# Side-Chain Choices in a Nanobody Against an HxlR-Family Regulator

The target is a transcriptional regulator of the HxlR family from *Sinomicrobium oceani*. Every structure and every binding outcome below is computed by a model; none has been measured in a laboratory.

Target sequence: MPFSTRETSEKTNVKPVSVLFDLLGRSRAVDILWYLSSGTRTFRKLRDHCSPVSPTTLDKRLKELIQGCLIEKIPEGYALTTQGKDILEILKPLEPWATQWASMFEKP

Starting nanobody, numbered sequentially from its first residue: QVQLVESGGGLVQAGGSLRLSCAASGFPSGLYKLYWYRQAPGKEREWVAAISGNGKWLEYADSVKGRFTISRDNAKNTVYLQMNSLKPEDTAVYYCYVSRYGEYWGQGTQVTVSA

The predicted pose of the binder on its target:
């Protein structure tokens, strides 16, 4: 697993899904993936979409997503990989669920 | 050693069809997204279509949507671009491209569409 290689799999009980959640839980990570679902984006367009975010933070997120094989760099900018497309399909039902879940915290 | 080789280009009249192939040797079949690009004389290279490694996700540039179909045969590690209803503006050198495992371009295949 790209984000847990120093903790070698031979010494830990790290589940692959936990590695995925760590990656997706980084600031803007899922937002970047969602924005890329409609097409390839340049670094500048990603920065504008994720504003306010520092270019250094955005670059780090993009490198993490590339290392996690969810996006890749192409001549037009950044695009979803096969795995990136697949994980967004899996995550799509969460949007309406989360909307209803959040209404439980609203005061009458 | 990895290599991308395009074939199937040629001269065709407007309204005609061609099928391009991209033979990918050395890449692990089914595990990489493949992109088709084209470059017309004096223009910048532009994206045309893409297919996910498992063939589930197909993407097309607006200019070719409905006329071109991308597909793959993972048993042969080959990706196809079926080009129908060709127009003179489709005239270009067509390239396949893979970003996974590094940046790899094929040498290209010429497509010429005459009026």
């Amino acid at each position: 697993m790209p984000f847990s290689t120093r903790e070698t799999s031979e010494k830990t009980n790290v589940k692959p899904v936990s590695v995925l959640f760590d990656l997706l839980g980084r600031s803007r990570a899922v937002d970047i993936l969602w924005y890329l679902s409609s097409g390839t984006r340049t670094f500048r367009k990603l920065r504008d979409h994720c504003s306010p975010v520092s270019p250094t933070t955005l670059d780090k997120r993009l490198k993490e997503l590339i290392q996690g094989c969810l996006i890749e760099k192409i001549p037009e900018g950044y695009a979803l990989t096969t795995q990136g497309k697949d994980i967004l399909e899996i995550l799509k039902p969460l949007e309406p669920w989360a909307t209803q879940w959040a209404s439980m915290f609203e005061k009458p | 050693q990895v290599q991308l080789v395009e074939s199937g280009g040629g001269l065709v009249q407007a309204g005609g069809s061609l099928r391009l192939s991209c033979a990918a040797s050395g890449f692990p079949s089914g595990l990489y997204k493949l992109y088709w690009y084209r470059q017309a004389p004096g223009k910048e290279r532009e994206w045309v279509a893409a297919i996910s490694g498992n063939g589930k996700w197909l993407e097309y540039a607006d200019s070719v949507k409905g006329r071109f179909t991308i597909s793959r045969d993972n048993a042969k590690n080959t990706v196809y671009l079926q080009m129908n209803s060709l127009k003179p503006e489709d005239t270009a050198v067509y390239y396949c491209y893979v970003s996974r495992y590094g940046e790899y371009w094929g040498q290209g295949t010429q497509v010429t569409v005459s009026a």

## E59→D + R100→A

Changing E59 in CDR2 to D and R100 in CDR3 to A gives a design that is predicted to bind worse than the reference, which here is the starting nanobody. In the reference, E59 packs against the target's K85 and forms a salt bridge with it. R100 packs against the target's C69 and hydrogen-bonds to Q83. The model places neither replacement dependably. Alanine has neither charge nor hydrogen-bonding group in its side chain, so losing R100's contacts may contribute, but the two mutations cannot be separated. The reference stays as it was.

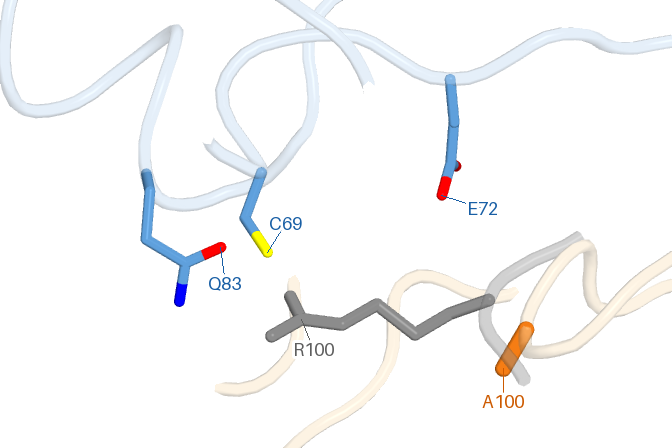
R100→A laid onto the earlier design's pose near target residues C69, E72 and Q83, with the old side chain gray, the new one orange and the target blue. These views use one predicted model apiece and draw its polar contacts as dashes; the text follows the consensus of the predictions, so the two can differ.

## W57→Y + S99→V

With W57 in CDR2 changed to Y and S99 in CDR3 changed to V, the design ranks worse than the reference. W57 packs on K85 and E89 of a target helix and hydrogen-bonds to D86. S99 packs on the target's E72, and its side chain hydrogen-bonds to the backbone of K73. Where the new side chains settle is uncertain. Valine cannot make a side-chain hydrogen bond, which probably hurts, though this pair alone cannot say how much tyrosine matters. The reference is kept.

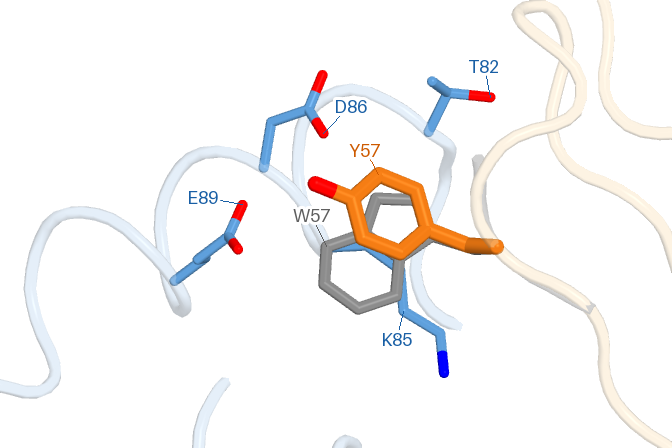
W57→Y laid onto the earlier design's pose, with target residues T82, K85, D86 and E89.

## K33→S

Replacing K33 in CDR1 with S yields a design predicted to bind worse. In the reference, the lysine side chain hydrogen-bonds to the backbone of L80, in a strand of the target. The model offers no reliable position for S33. Serine is polar but much shorter, so a likely reason is that it cannot reach the same partner. K33 remains in the reference.

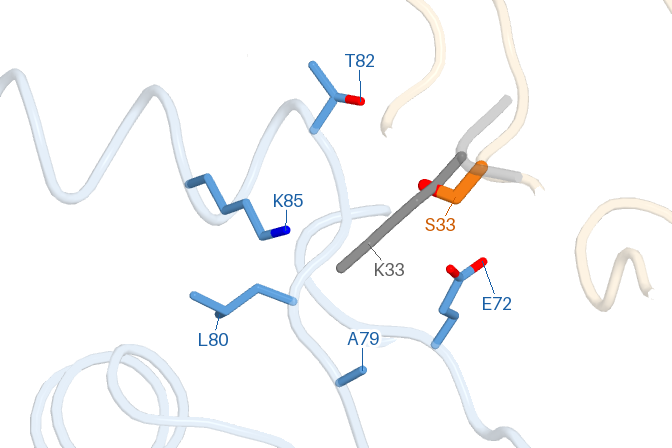
K33→S beside target residues E72, A79, L80, T82 and K85.

## K33→N + R100→G

This design combines K33→N in CDR1 with R100→G in CDR3, and it ranks worse than the reference. The mutations replace the lysine that bonds to L80's backbone and the arginine that contacts C69 and Q83. Neither new residue has a trustworthy placement. Both positive charges are gone, and glycine has no side chain with which to replace arginine's contacts, which may account for the result. The shares of the two mutations remain unknown, and the reference does not change.

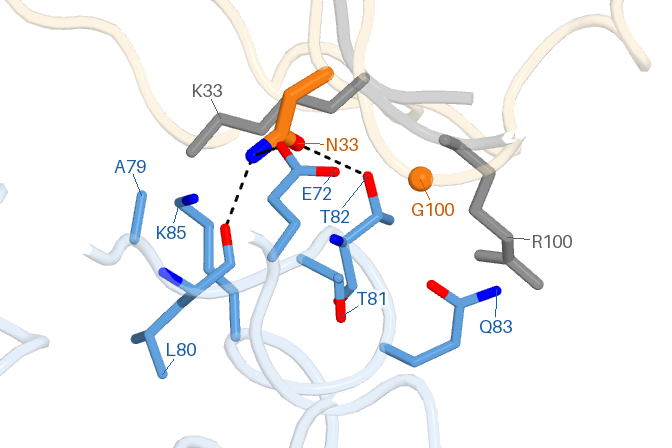
K33→N and R100→G, with target residues including E72, L80, Q83 and K85.

## S99→V

Here S99→V in CDR3 is made alone, and the design is predicted to bind worse. The reference serine packs on E72 and hydrogen-bonds through its side chain to the backbone of K73, both in a strand of the target. V99 cannot be positioned with confidence. The likely cost is the hydrogen bond, since valine is close to serine in size but nonpolar. This also shows that S99→V is enough by itself to give a worse ranking, so its earlier pairing says little against Y57. S99 stays.

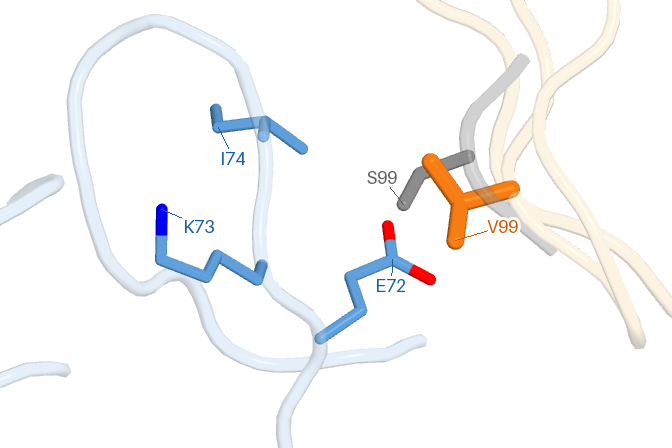
S99→V beside target residues E72, K73 and I74.

## Y35→R + S52→D

Y35 in CDR1 becomes R and S52 in CDR2 becomes D; the resulting design ranks worse. In the reference, Y35 hydrogen-bonds to E72 and packs on E72 and I74, while S52 packs on T82 at the target's helix. The model is unsure where either replacement goes. Arginine could in principle pair with the negative E72, but it lacks tyrosine's aromatic ring, which may matter next to I74. With two mutations made together, that remains tentative. The reference carries on unchanged.

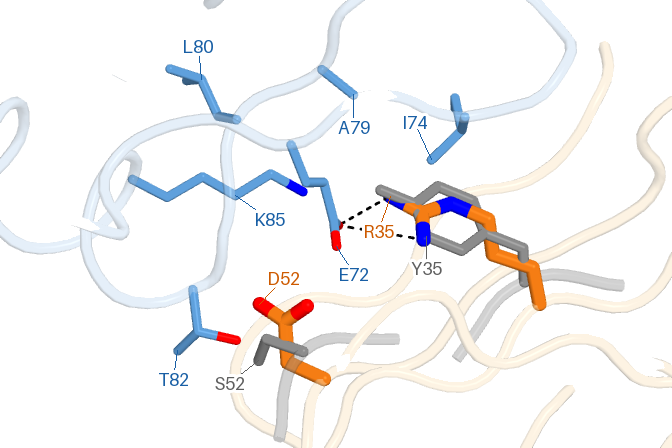
Y35→R and S52→D, with target residues including E72, I74, L80 and T82.

## Y35→I + R100→K

Pairing Y35→I in CDR1 with R100→K in CDR3 produces a design predicted to bind worse than the reference. The starting contacts are Y35's hydrogen bond to E72 with its packing on E72 and I74, and R100's contacts with C69 and Q83. No dependable pose is available for I35 or K100. Isoleucine is greasy enough to sit near I74 but cannot hydrogen-bond to E72, a plausible weakness. Lysine keeps the positive charge at position 100, yet its own effect is hidden by the pairing. Neither mutation is adopted.

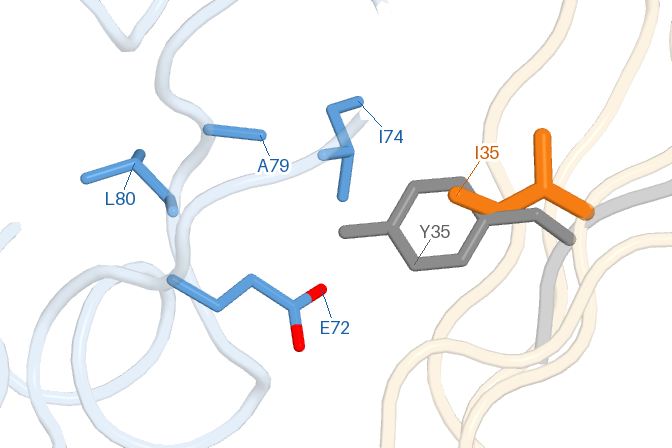
Y35→I beside target residues E72, I74, A79 and L80.

## Y35→F

With Y35→F as the only mutation, the design again ranks worse. Phenylalanine keeps the aromatic ring and loses only the hydroxyl, so this is a close test of the reference tyrosine's hydrogen bond to E72. The placement of F35 is not certain, but the simplest inference is that the polar hydroxyl matters here, and that a ring alone is not enough. Y35 stays in the reference.

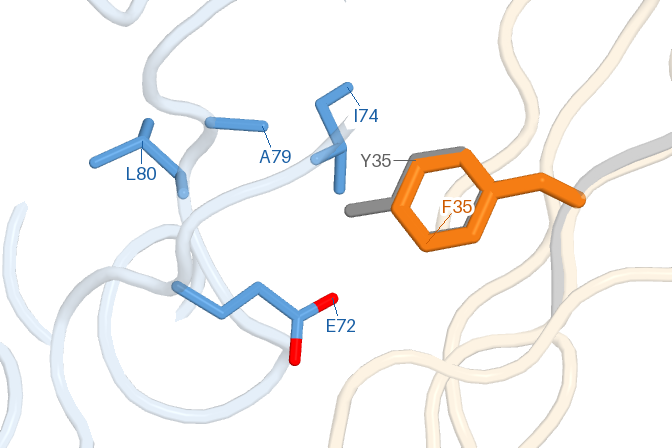
Y35→F laid onto the earlier design's pose, with target residues E72, I74, A79 and L80.

## L31→N

Changing L31 in CDR1 to N gives a design that is predicted to bind better than the reference. Neither the leucine nor the asparagine makes a lasting contact with the target, so the contacts do not explain the gain. The mutation swaps a greasy side chain for a polar one, but how that helps is left open. N31 is carried forward, and the reference is now the starting nanobody with this one mutation.

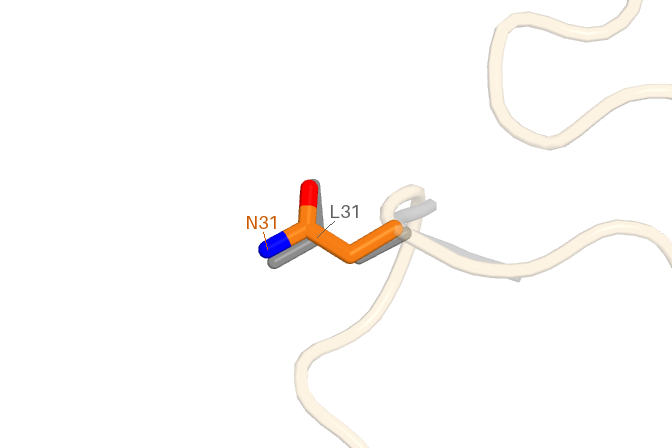
L31→N in CDR1, with no target residue close enough to be drawn.

## Y35→F + Y97→R

Added to the N31 reference, Y35→F in CDR1 and Y97→R in CDR3 make a design that ranks far worse. Y35 supplies the hydrogen bond and packing at E72 and I74; Y97 packs on I74 and P75 in a target loop. Neither new side chain is placed convincingly. F35 has already ranked worse alone, and a charged arginine is a poor match for the nonpolar I74 and P75, so both may contribute. Their shares cannot be divided. The N31 reference stands.

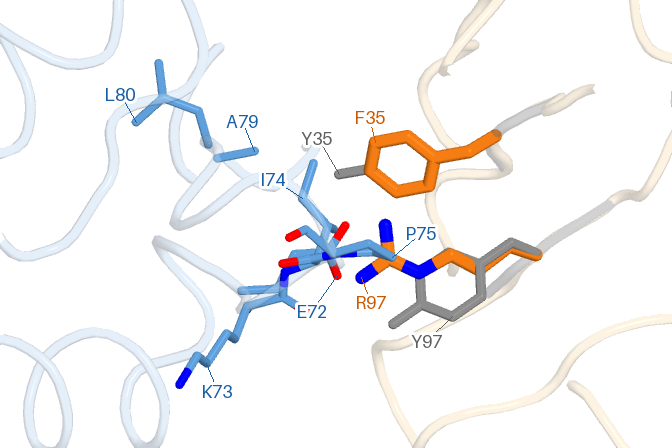
Y35→F and Y97→R laid onto the earlier design's pose, with target residues including E72, I74 and P75.

## K33→S with N31 in place

K33→S returns, now alongside N31, and the design is predicted to bind far worse than its reference. As before, K33's side chain hydrogen-bonds to the backbone of L80, and S33 has no settled position. Serine's short reach remains the likely problem. The drop is larger than it was without N31, and the contacts do not say why. K33 is retained.

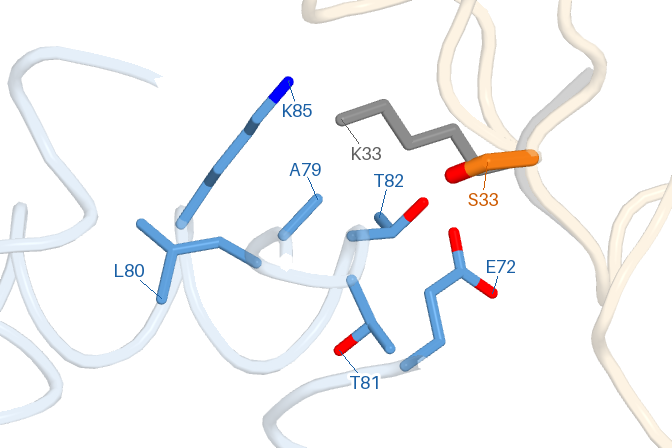
K33→S in the N31 design, with target residues including L80, T82 and K85.

## K33→A

Putting A at position 33 in CDR1 leads to a design that ranks far worse. The reference lysine's bond to L80's backbone has no possible replacement from alanine's small, nonpolar side chain, although the exact pose of A33 is unclear. Together with the serine results, this suggests that position 33 needs a side chain that is both polar and long. The reference is unchanged.

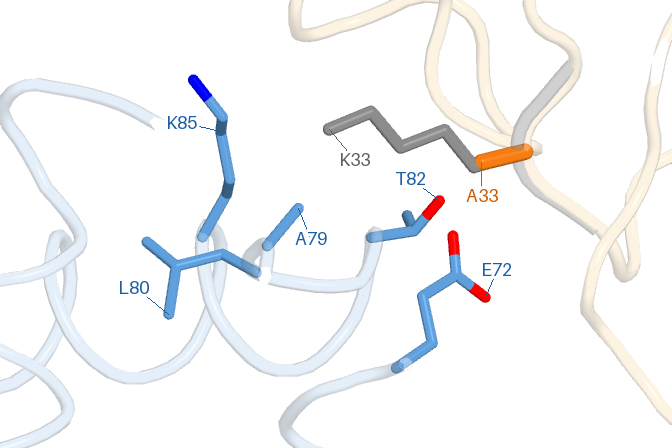
K33→A laid onto the earlier design's pose, with target residues E72, A79, L80, T82 and K85.

## W57→Y + Y97→F

W57→Y in CDR2 and Y97→F in CDR3 are made together, and the design is predicted to bind better than the reference. Y57 keeps the packing on K85 and E89 and the hydrogen bond to D86, and gains a hydrogen bond to E89. F97 keeps the packing on I74 and P75. One inference is that tyrosine's hydroxyl suits the acidic residues on this helix, while the nonpolar patch at position 97 needs only the ring. The pair shares the credit. The reference now carries N31, Y57 and F97.

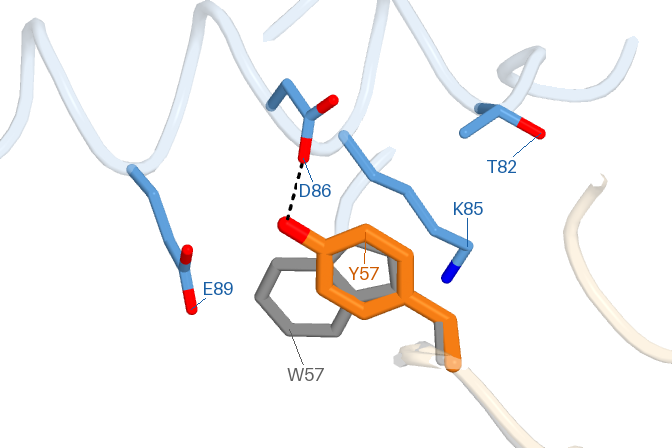
W57→Y beside target residues T82, K85, D86 and E89.

## S99→I

In this design S99 in CDR3 becomes I, and it ranks far worse than the new reference. The serine it replaces packs on E72 and bonds through its side chain to K73's backbone. I99 has no dependable pose. Like valine, isoleucine cannot form that side-chain hydrogen bond, and it is also bulkier than serine. S99 is kept.

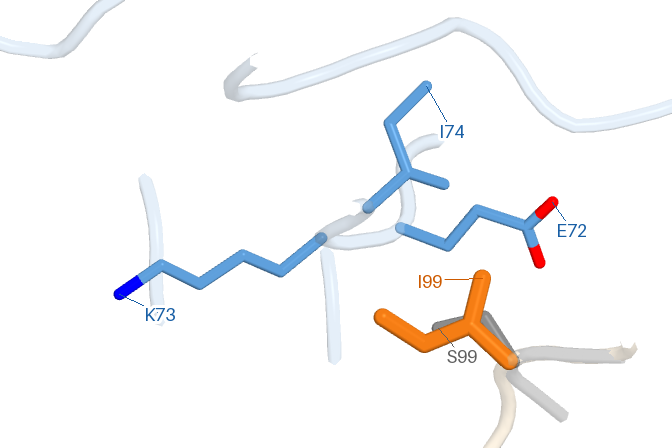
S99→I laid onto the earlier design's pose, with target residues E72, K73 and I74.

## S99→Q

S99→Q leaves the design predicted to bind far worse. Glutamine, unlike valine or isoleucine, can hydrogen-bond, so polarity alone does not secure this position beside E72 and K73. Its placement is uncertain, but its larger size is a reasonable suspect. The reference still has S99.

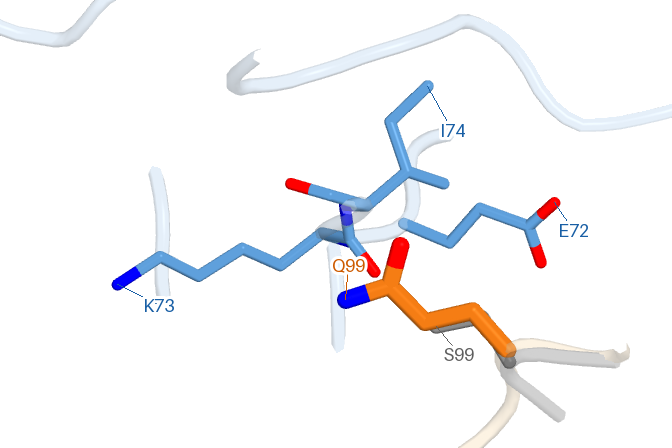
S99→Q laid onto the earlier design's pose, with target residues E72, K73 and I74.

## R100→W

A tryptophan in place of R100 in CDR3 gives a design that ranks worse. In the current reference, R100 packs on C69, and its hydrogen bond to Q83 is no longer seen. W100 makes no lasting contact with the target at all. Size and aromaticity evidently do not replace arginine here; the loss of contact with C69 is a possible reason. R100 remains.

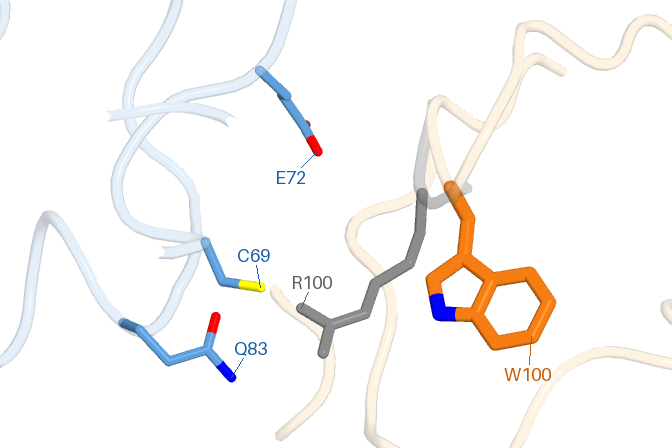
R100→W beside target residues C69, E72 and Q83.

## Y101→K

Y101→K, also in CDR3, leaves the predicted binding about level with the reference. Neither Y101 nor K101 holds a steady contact with the target. The neighboring R100 loses its packing on C69, yet the ranking hardly moves, and the contacts do not explain why. Without a gain, the mutation is not carried forward.

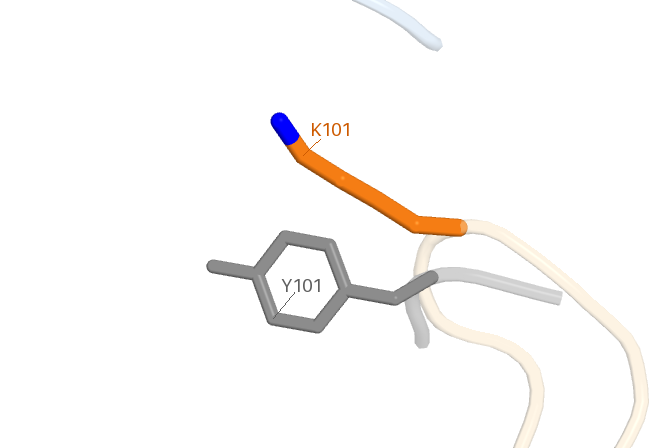
Y101→K in CDR3, with no target residue close enough to be drawn.

## K33→N + N54→S

K33→N in CDR1 joins N54→S in CDR2, and the design is predicted to bind far worse. K33 bonds to L80's backbone but also lies near the target's K85, a like charge. N54 has only marginal contact with T82 and D86. Neither replacement is placed reliably. Removing the like charge might have been expected to help; the lost reach of lysine may outweigh it, though N54→S could also play a part. The reference holds.

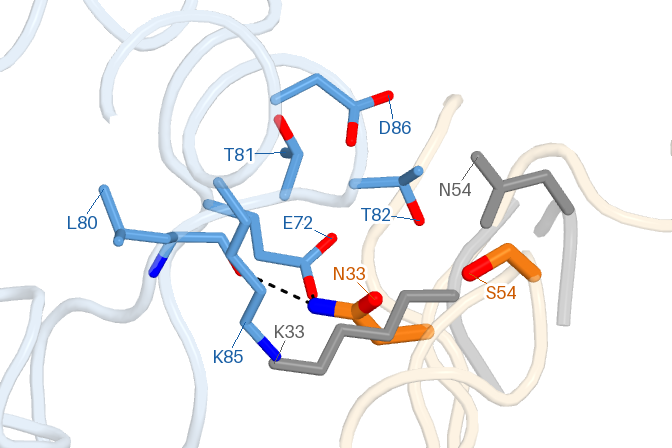
K33→N and N54→S, with target residues including L80, T82, K85 and D86.

## S52→G + E103→Q

S52→G in CDR2 and E103→Q in CDR3 together give a design that ranks far better than the reference. G52 gives up most of S52's packing on T82, but Y57 now packs there. E103 had no steady contact, whereas Q103's side chain hydrogen-bonds to the backbone of K73. Elsewhere, N31 gains a hydrogen bond to Q83, while K56 loses its salt bridge with E89 and Y57 its hydrogen bond to E89. The new bond makes the neutral Q103 a likely contributor, but no design separates the two mutations. Both are carried forward.

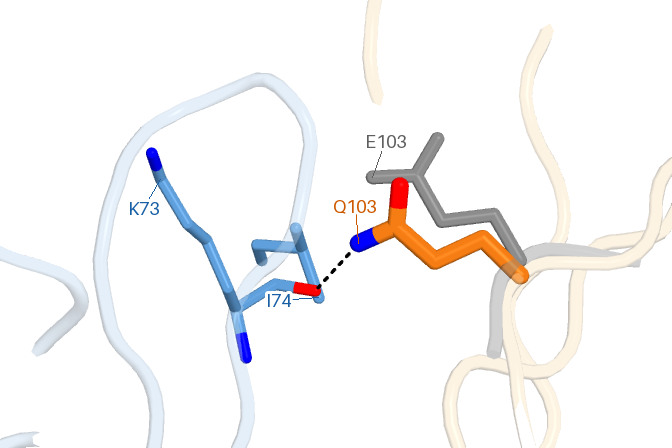
E103→Q beside target residues K73 and I74.

## The overall best design

This last reference is the best design overall, predicted to bind far better than the starting nanobody. It carries N31, G52, Y57, F97 and Q103.

Final sequence: QVQLVESGGGLVQAGGSLRLSCAASGFPSGNYKLYWYRQAPGKEREWVAAIGGNGKYLEYADSVKGRFTISRDNAKNTVYLQMNSLKPEDTAVYYCFVSRYGQYWGQGTQVTVSA

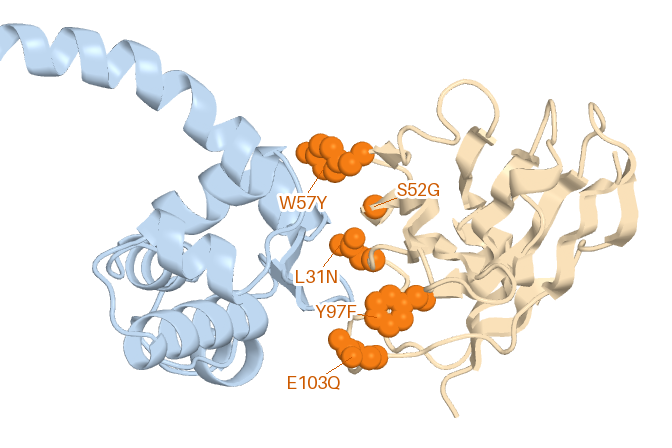
The whole final complex, with the target pale blue, the nanobody pale orange and the changed side chains as orange spheres.

## What this target wants from a binder

The predictions favor a long, polar side chain at position 33, where lysine reaches the backbone of L80. Serine and alanine fail to match it on their own, and asparagine does no better in pairs. Position 35 favors tyrosine, whose ring packs near I74 and whose hydroxyl can bond to E72; phenylalanine alone ranks worse. Position 99 favors small, polar serine beside E72 and K73, and valine, isoleucine and glutamine all rank worse there.

At position 100, arginine is favored over tryptophan. Alanine, glycine and lysine were tried only in pairs, so the evidence against them is weaker. Position 97 appears to want an aromatic, nonpolar side chain against I74 and P75, and position 57 a tyrosine facing the helix with K85 and D86, though these two gained together. Glutamine at 103 looks useful for its bond to K73's backbone, with glycine at 52 sharing the credit. Asparagine at 31 helps alone, for reasons that remain unclear.

The final model also shows K56 in a salt bridge with D86, E59 in one with K85, a backbone hydrogen bond from G53 to T82, and Y37 and W105 packing on P75. E59 was changed only in a pair and the others not at all, so their importance is untested. What the predictions advise against is shortening K33, removing the hydroxyl of Y35, or enlarging S99. A charge at position 97 also looks unwise, though that rests on a single paired design.